Engineer: The target is a YgdI/YgdR family lipoprotein from Periweissella: MLKKLLLIPLAATSGLLLAGCGSSTLDGSYKGHLNLIGTRSTETLEFNGHHVTALQNGAKTGETGTYVLNGKQVKLNIDNAHMTFNVTNHGNDLVVTDADGIKALAHGTPYLKIAGQ

The starting antibody Fv, with each chain numbered sequentially, is: VH: EVQLQESGPSLVKPSQTLSLTCSVTGDSITNDYWSWIRKFPGNKLEYMGYIYYDGYIKYHPSLKSRISITRDTSKNQYYLQLNSVTTEDTATYYCARIDMDYWGQGTSVTVSS VL: DIVLTQSPATLSVTPGDSVSLSCRASQSVTNILHWYQQKSHESPRLLIKYASQSLSGIPSRFSGSGSGTDFTLSINSVETEDFGMYFCQQLHGRPWTFGGGTKLEIK

Folding the sequences together gives this model.
Amino acid sequence: MLKKLLLIPLAATSGLLLAGCGSSTLDGSYKGHLNLIGTRSTETLEFNGHHVTALQNGAKTGETGTYVLNGKQVKLNIDNAHMTFNVTNHGNDLVVTDADGIKALAHGTPYLKIAGQ
Amino acid sequence: EVQLQESGPSLVKPSQTLSLTCSVTGDSITNDYWSWIRKFPGNKLEYMGYIYYDGYIKYHPSLKSRISITRDTSKNQYYLQLNSVTTEDTATYYCARIDMDYWGQGTSVTVSS
Amino acid sequence: DIVLTQSPATLSVTPGDSVSLSCRASQSVTNILHWYQQKSHESPRLLIKYASQSLSGIPSRFSGSGSGTDFTLSINSVETEDFGMYFCQQLHGRPWTFGGGTKLEIK
């Protein structure tokens, strides 16, 4: 019985399942591929503590923001721009549900957790 | 080539419901987001809302209580319904693909007694 | 709501003139501002996206510049087919809004 628990990938067990013990934080980086009005970009969201930073093409796009993780929902705020996600795939995917501005067009886009980040 | 065509009444009485159809050819409405935009007298444009294949919808906040955007994928059509219209809803109504590279010709709607 | 103020409301020019159309936002929209042309009895046409990005099929005499709150559409050597309405649109914050337009007309 105990040996079956060792087969669970550490990344899958360290995500939202551990956050349910009174800690409501994400860790690591998630990358999304955006196509907004025919302009393609890659955006990475770096989560550290209660803070989140957005990068495009390796460069920060704004100030370090904040986020709230409530169950399987994330709401972030970077420079007064809000974006919301469903957390899926055992914490490895953030799927856009809504956003302020043009990123509302990213509904359904997955941001995938970057391994070793 | 993608083509969009609006259809519906040109005259609606105050307090009634405005209903418009957008017929799409050359693309499936299940492949993208499809929107409604209106132009008021005096050339003011308003983005009304959009619908996606999976039923995801966003509306302009000022219209949220009286607007409905729906679709029929078997007819490749999507629809605008605007309840409780007033003379301030008099406008030319356009359907458009979300990237706004493809627009219908527009349909003029007058709200008058 | 983010208000976009376009000026002038009407711009009268002779073909061959070069002109600039202004769009000013009530708050920063970063570069998420698009320009449209609408000729009489036609639907709008996208000219410039993201303040300055060119589009396939749009004549090179159209260019855009600016960021934040102040944006400009430039038309170098206006041609007779360029007369009509020009609108800016922001998609930085919802509701997505348009400017009131500039009418480009023959002098």

Analyst: Every structure here, and every gain, loss or tie in binding, is a computational estimate rather than a measurement.

Engineer: With H: and L: marking the binder's heavy and light chains, and target residues unprefixed, is the H:Y33F variant predicted to be a stronger binder?

Analyst: No, it is predicted to bind about as well. In CDR-H1, tyrosine rests against L105 and hydrogen bonds to the H107 backbone. Phenylalanine gives up the bond but keeps the packing, which seems sufficient in this design. The starting Fv remains the reference.

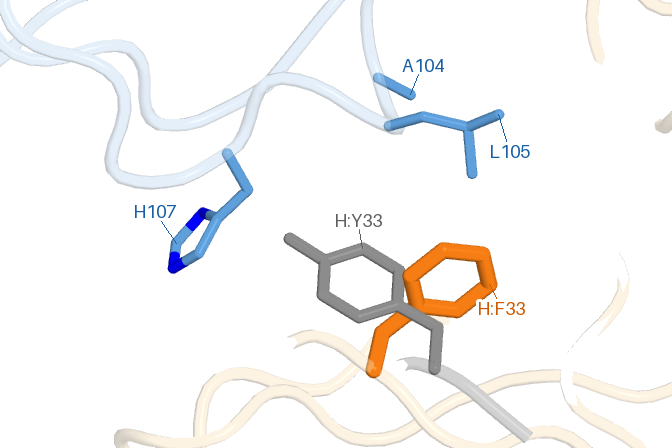
H:Y33F beside A104, L105 and H107, with the old side chain gray, the new one orange and target residues blue. In every panel, a dashed line is a polar contact in that particular model; the text counts only contacts that most of the models share.

Engineer: Is complex formation favoured or disfavoured by H:D54N?

Analyst: Strongly disfavoured, according to the prediction. This CDR-H2 aspartate hydrogen bonds to H107, and with asparagine no reliable binding pose emerges. The two side chains are similar in size, so the negative charge probably matters.

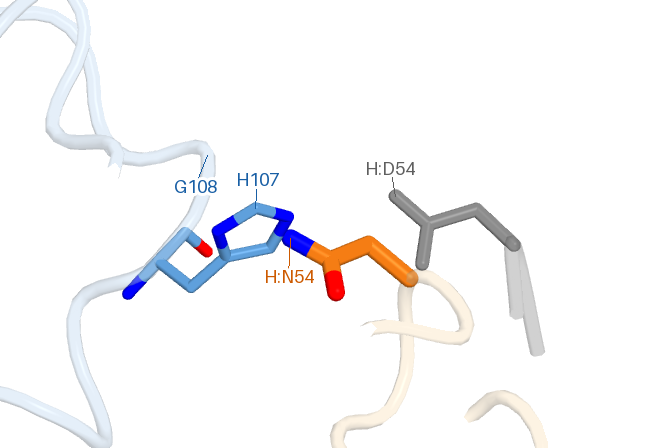
H:D54N laid onto the reference pose, near H107 and G108.

Engineer: Is L:Y50Q a stronger or weaker binder than the reference?

Analyst: Weaker, as modelled. The CDR-L2 tyrosine bonds to the L36 backbone and lies against T39 and I102, whereas glutamine offers only a hydrogen bond to T39. The bonds from L:K49 to I37, L:Q53 to T39 and H:Y56 to T97 also disappear. H:Y33 gains one to the L105 backbone, apparently too little to compensate.

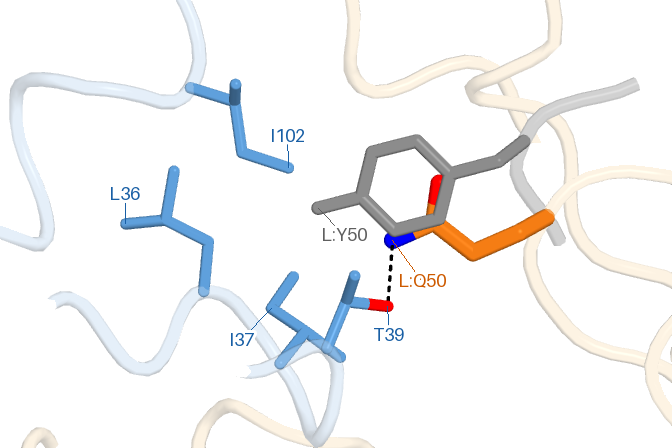
L:Y50Q with target residues L36, I37, T39 and I102.

Engineer: For deciding what to keep, should H:D54G bind worse than the reference?

Analyst: Yes, it is expected to bind far worse. Glycine has no side chain to reach H107, and the complex cannot be modelled with confidence. Extra loop flexibility might add to the cost.

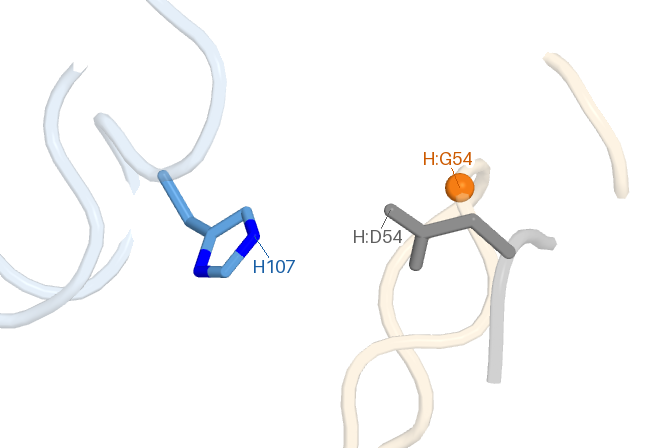
H:D54G next to the target's H107.

Engineer: Tell me whether L:Y50S affects binding.

Analyst: It seems to: predicted binding weakens sharply. There is no dependable pose to inspect, but serine is presumably too short to replace either the tyrosine's bond to L36 or its packing against T39 and I102.

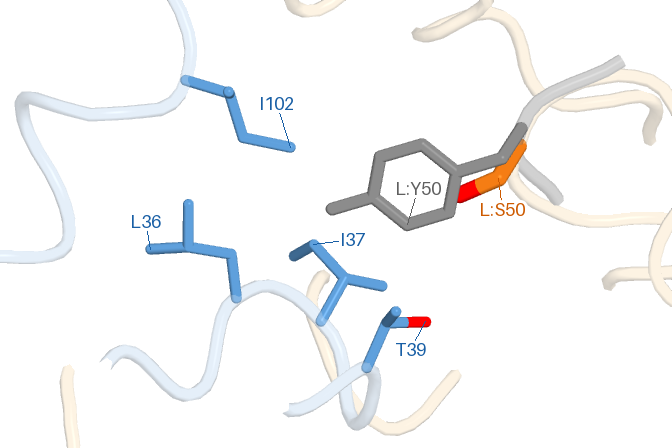
L:Y50S placed on the reference pose, with L36, I37, T39 and I102.

Engineer: Is the L:H92K variant a stronger binder?

Analyst: Yes, it is predicted to be much stronger, and it becomes the reference. In CDR-L3, histidine only grazes D100, G101 and I102, and lysine grazes the latter two, so direct contacts do not explain the gain. Elsewhere, H:Y33 bonds to the L105 backbone, while H:K58 bonds to the A99 backbone and meets A104. L:R94 loses its links to D98 and A99, and H:Y56 its bond to T97. The benefit may come from this rearrangement.

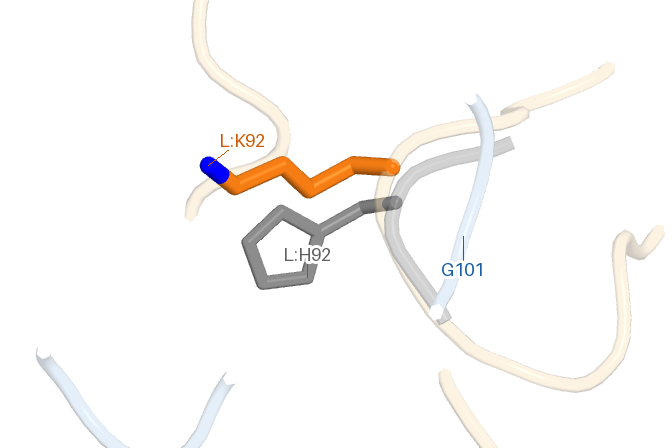
L:H92K beside the target's G101.

Engineer: With that mutation carried forward, is complex formation favoured or disfavoured by H:Y56F?

Analyst: Disfavoured, in the prediction. This CDR-H2 tyrosine hydrogen bonds to D98 and packs against D98, A104 and H107. Phenylalanine keeps only the H107 contact, and H:K58 lets go of A99 and A104. The hydroxyl probably anchors the ring in place.

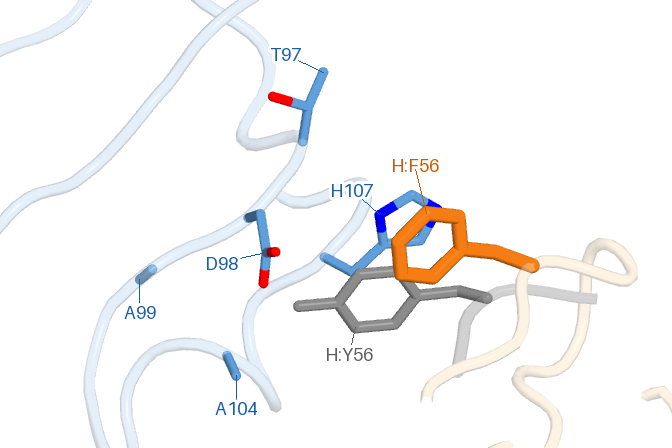
H:Y56F among T97, D98, A99, A104 and H107.

Engineer: Is H:Y33F, now on top of L:H92K, a stronger or weaker binder than the reference?

Analyst: Weaker this time, as computed. Phenylalanine still touches L105 but cannot bond to its backbone, and the pose shifts. H:Y52 picks up L105 and L:R94 regains D98, while H:Y50 loses L105 and H:K58 loses A99 and A104. The hydroxyl's value seems to depend on the surrounding interface, so a neutral result need not transfer between designs.

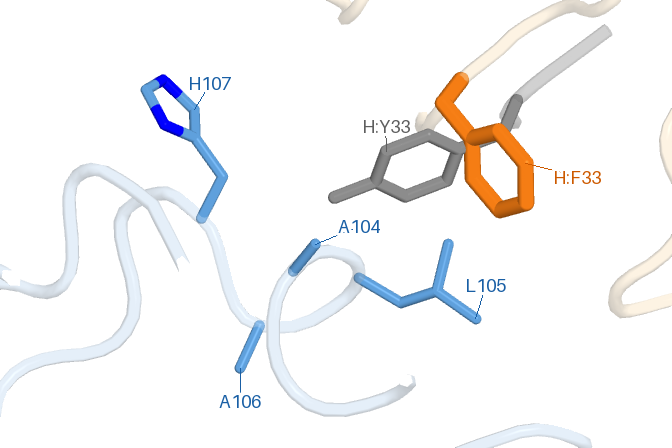
H:Y33F with target residues A104, L105, A106 and H107.

Engineer: Should we expect L:I32E to bind worse than the reference?

Analyst: Yes, the prediction is far worse. Both isoleucine and glutamate sit against I102 from CDR-L1, but placing a charge against that hydrocarbon side chain probably means shedding water with nothing in return. H:K58 also loses its contacts with A99 and A104.

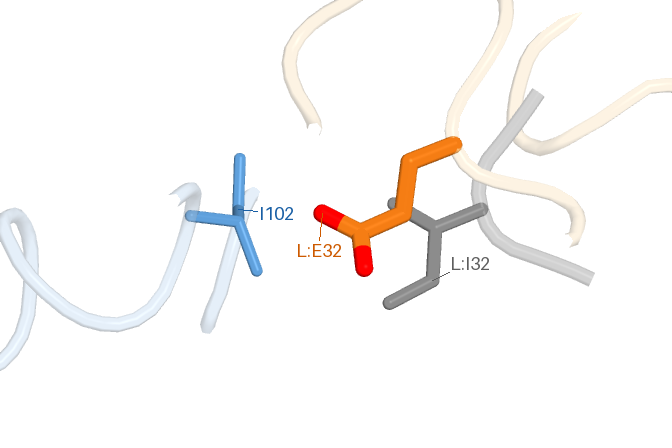
L:I32E next to the target's I102.

Engineer: Tell me whether H:I98T affects binding.

Analyst: It appears to: modelled binding weakens greatly. The CDR-H3 isoleucine presses against L105, whereas the smaller, more polar threonine merely brushes I37. H:Y50 loses L105 too, and H:K58 loses A99 and A104. New polar links from H:Y52 to H107 and from L:R94 to D98 and A99 seem unable to replace the hydrophobic packing.

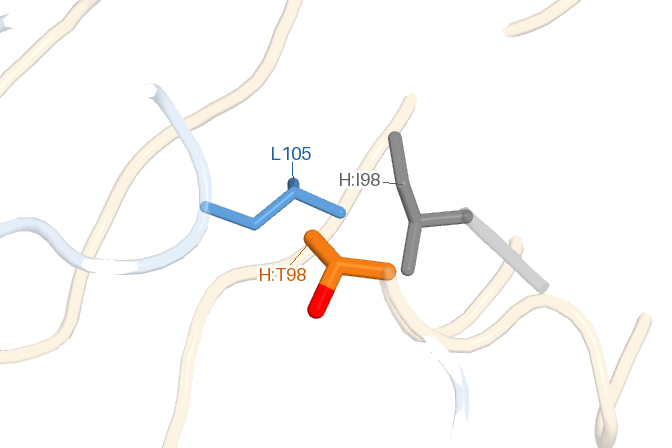
H:I98T beside the target's L105.

Engineer: Is the L:Y50N variant a stronger binder?

Analyst: No, it is predicted to be weaker. Like glutamine, asparagine hydrogen bonds to T39 but gives up the ring's packing and the bond to L36. H:D99 gains contact with I37, but L:L91 stops packing against I102, and the bonds from L:Q53 to T39 and H:K58 to A99 vanish. The ring may help position its neighbours.

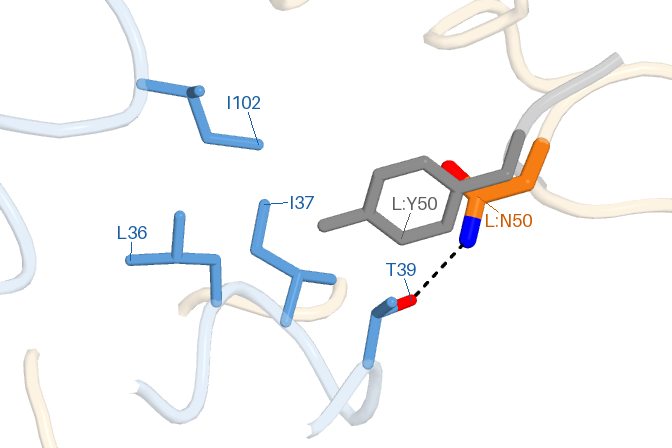
L:Y50N among L36, I37, T39 and I102.

Engineer: Is complex formation favoured or disfavoured by H:K58Q?

Analyst: Neither; predicted formation is about the same, and the reference keeps lysine. That CDR-H2 residue forms a salt bridge with D98, bonds to the A99 backbone and touches A104. Glutamine loses A104 but hydrogen bonds to both D98 and A99, suggesting that a long donor suffices without a positive charge.

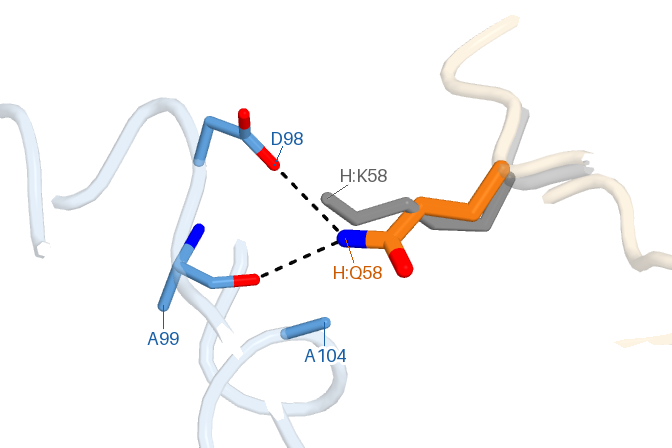
H:K58Q with target residues D98, A99 and A104.

Engineer: Is L:Y50E a stronger or weaker binder than the reference?

Analyst: Much weaker, by the prediction. Glutamate hardly reaches T39 and loses the tyrosine's hold on L36 and I102. H:Y56 and H:K58 shed contacts too, although H:D99 meets I37 and L:R94 pairs with D98. Unlike the two amides, glutamate makes no bond to T39, and its charge probably suits this largely nonpolar patch poorly.

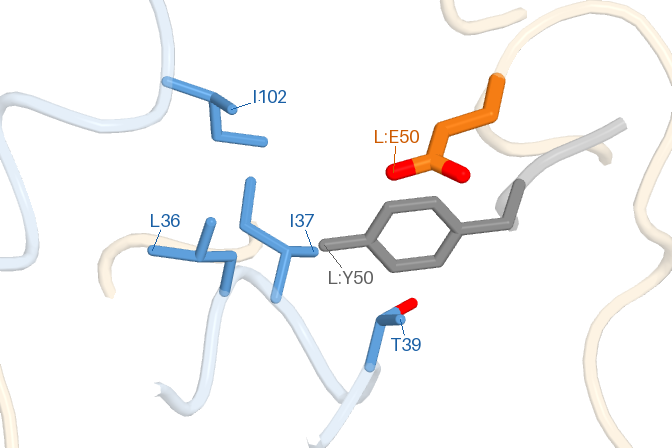
L:Y50E near L36, I37, T39 and I102.

Engineer: For our selection, should H:Y56M bind worse than the reference?

Analyst: Yes, far worse in the computed result, with no trustworthy pose. Methionine has neither the hydroxyl that bonds to D98 nor the ring that lies against H107. Together with the milder loss for phenylalanine, this suggests that both features contribute.

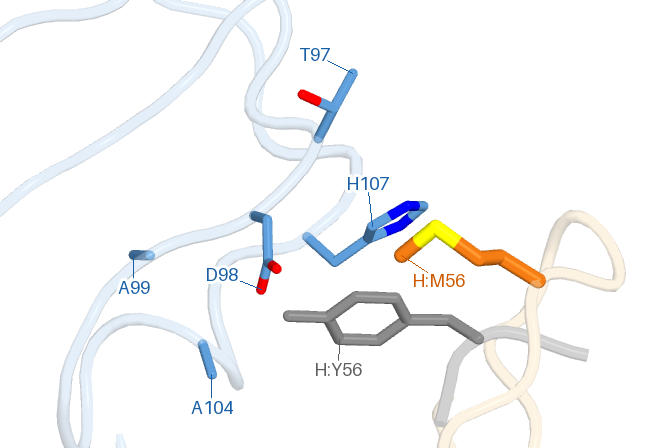
H:Y56M with T97, D98, A99, A104 and H107.

Engineer: Tell me whether L:L91I affects binding.

Analyst: It seems to: predicted binding weakens. Both residues pack against I102 from CDR-L3, but isoleucine loses the backbone-to-backbone hydrogen bond with it, perhaps because branching closer to the main chain disturbs the fit. L:W96 also loses its packing against G101, L:Q53 its bond to T39 and H:K58 its bond to A99, while H:Y56 gains one to the A104 backbone.

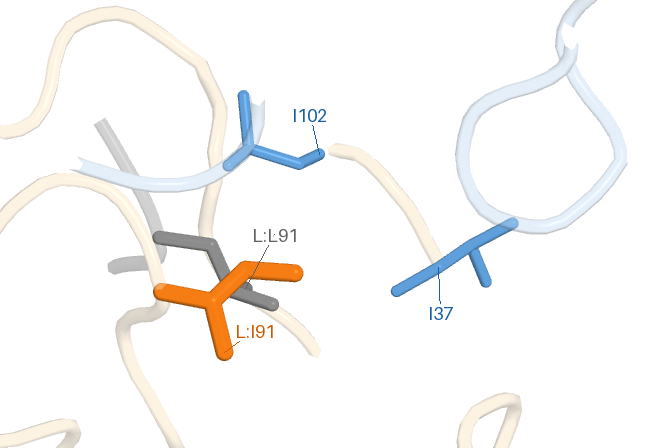
L:L91I beside the target's I37 and I102.

Engineer: Is the H:D54S variant a stronger binder?

Analyst: No, it is expected to be much weaker, and its placement on the target is uncertain. Serine can form hydrogen bonds, yet it fares as poorly as asparagine and glycine. All three remove the carboxylate, which appears to be the partner H107 needs.

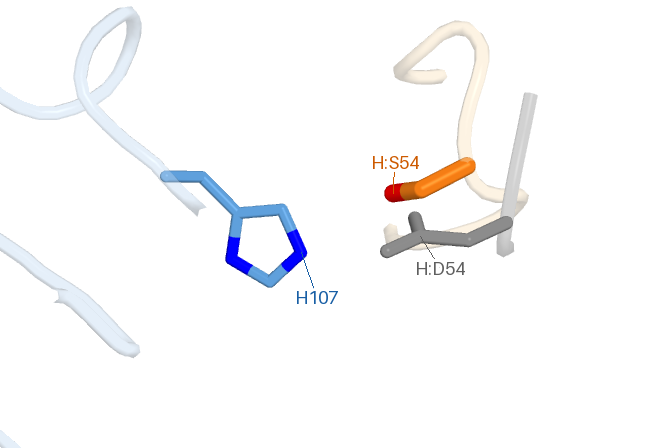
H:D54S overlaid on the reference pose, beside H107.

Engineer: Is complex formation favoured or disfavoured by H:I98H?

Analyst: Heavily disfavoured in the prediction, which yields no convincing pose. Histidine puts a polar ring where isoleucine meets L105. Since the smaller threonine also does badly, this position probably needs an aliphatic side chain that fits closely.

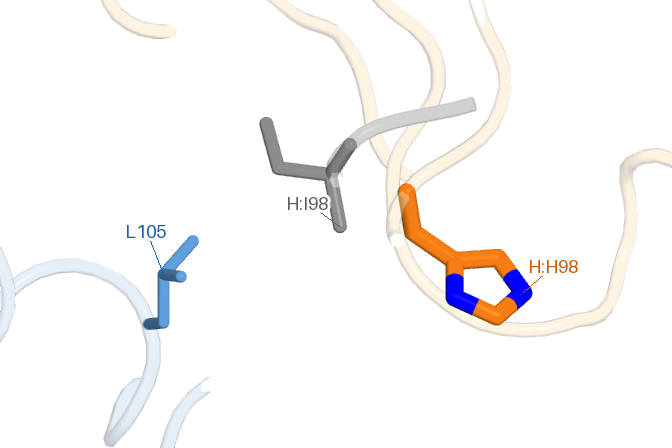
H:I98H laid onto the reference pose, next to L105.

Engineer: Is H:D99S a stronger or weaker binder than the reference?

Analyst: Stronger, as modelled, so it becomes the reference. The CDR-H3 aspartate only skims I37, and serine skims I37 and G38. The clearer change is next door, where H:I98 now packs against I37 as well as L105. Removing a charge may let the loop settle closer to that hydrophobic residue.

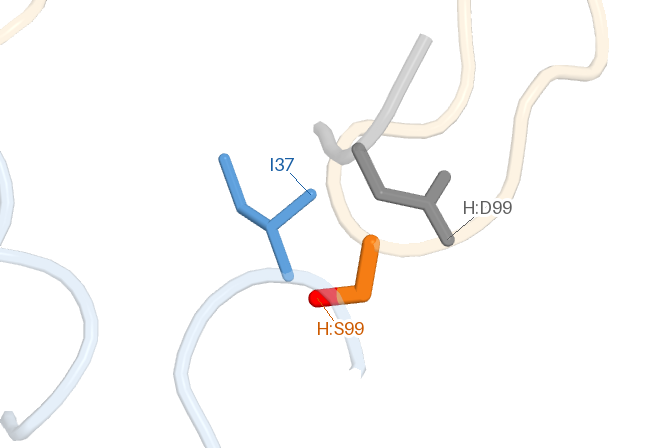
H:D99S near I37, with the previous binder laid onto the new pose.

Engineer: Which design is best overall?

Analyst: The one carrying L:H92K+H:D99S, which has a confidently modelled interface and is predicted to bind far better than the start: VH: EVQLQESGPSLVKPSQTLSLTCSVTGDSITNDYWSWIRKFPGNKLEYMGYIYYDGYIKYHPSLKSRISITRDTSKNQYYLQLNSVTTEDTATYYCARISMDYWGQGTSVTVSS VL: DIVLTQSPATLSVTPGDSVSLSCRASQSVTNILHWYQQKSHESPRLLIKYASQSLSGIPSRFSGSGSGTDFTLSINSVETEDFGMYFCQQLKGRPWTFGGGTKLEIK

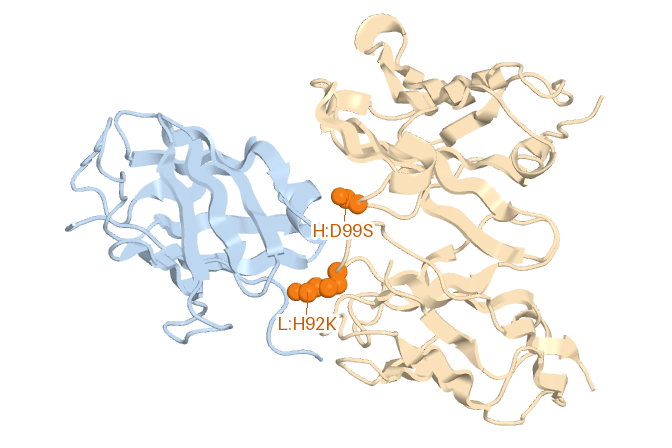
The whole final complex, with the target pale blue, the binder pale orange and the side chains of L:H92K+H:D99S as orange spheres.

Engineer: What does this target want from a binder?

Analyst: The predictions favour hydrophobic packing around I102, L105 and I37. At I102, that means nonpolar L:I32, leucine at L:91 with its backbone bond, and tyrosine at L:50, which also reaches L36 and T39. L105 is surrounded by H:Y33, H:Y50, L:W96 and aliphatic H:I98, which covers I37 too.

On the polar side, they favour aspartate at H:54 for H107, tyrosine at H:56 for both D98 and H107, and the H:Y33 hydroxyl for the target's backbone. H:58 accepts either lysine or glutamine as a donor to D98 and A99.

The predicted gains come from positions at the edge of the interface, with lysine at L:92 and serine at H:99. The changes to avoid are acidic residues beside I102, polar replacements for H:I98, loss of the H:D54 carboxylate and removal of the rings at L:50 or H:56. Even conservative swaps in the core, such as L:L91I, are predicted to cost binding.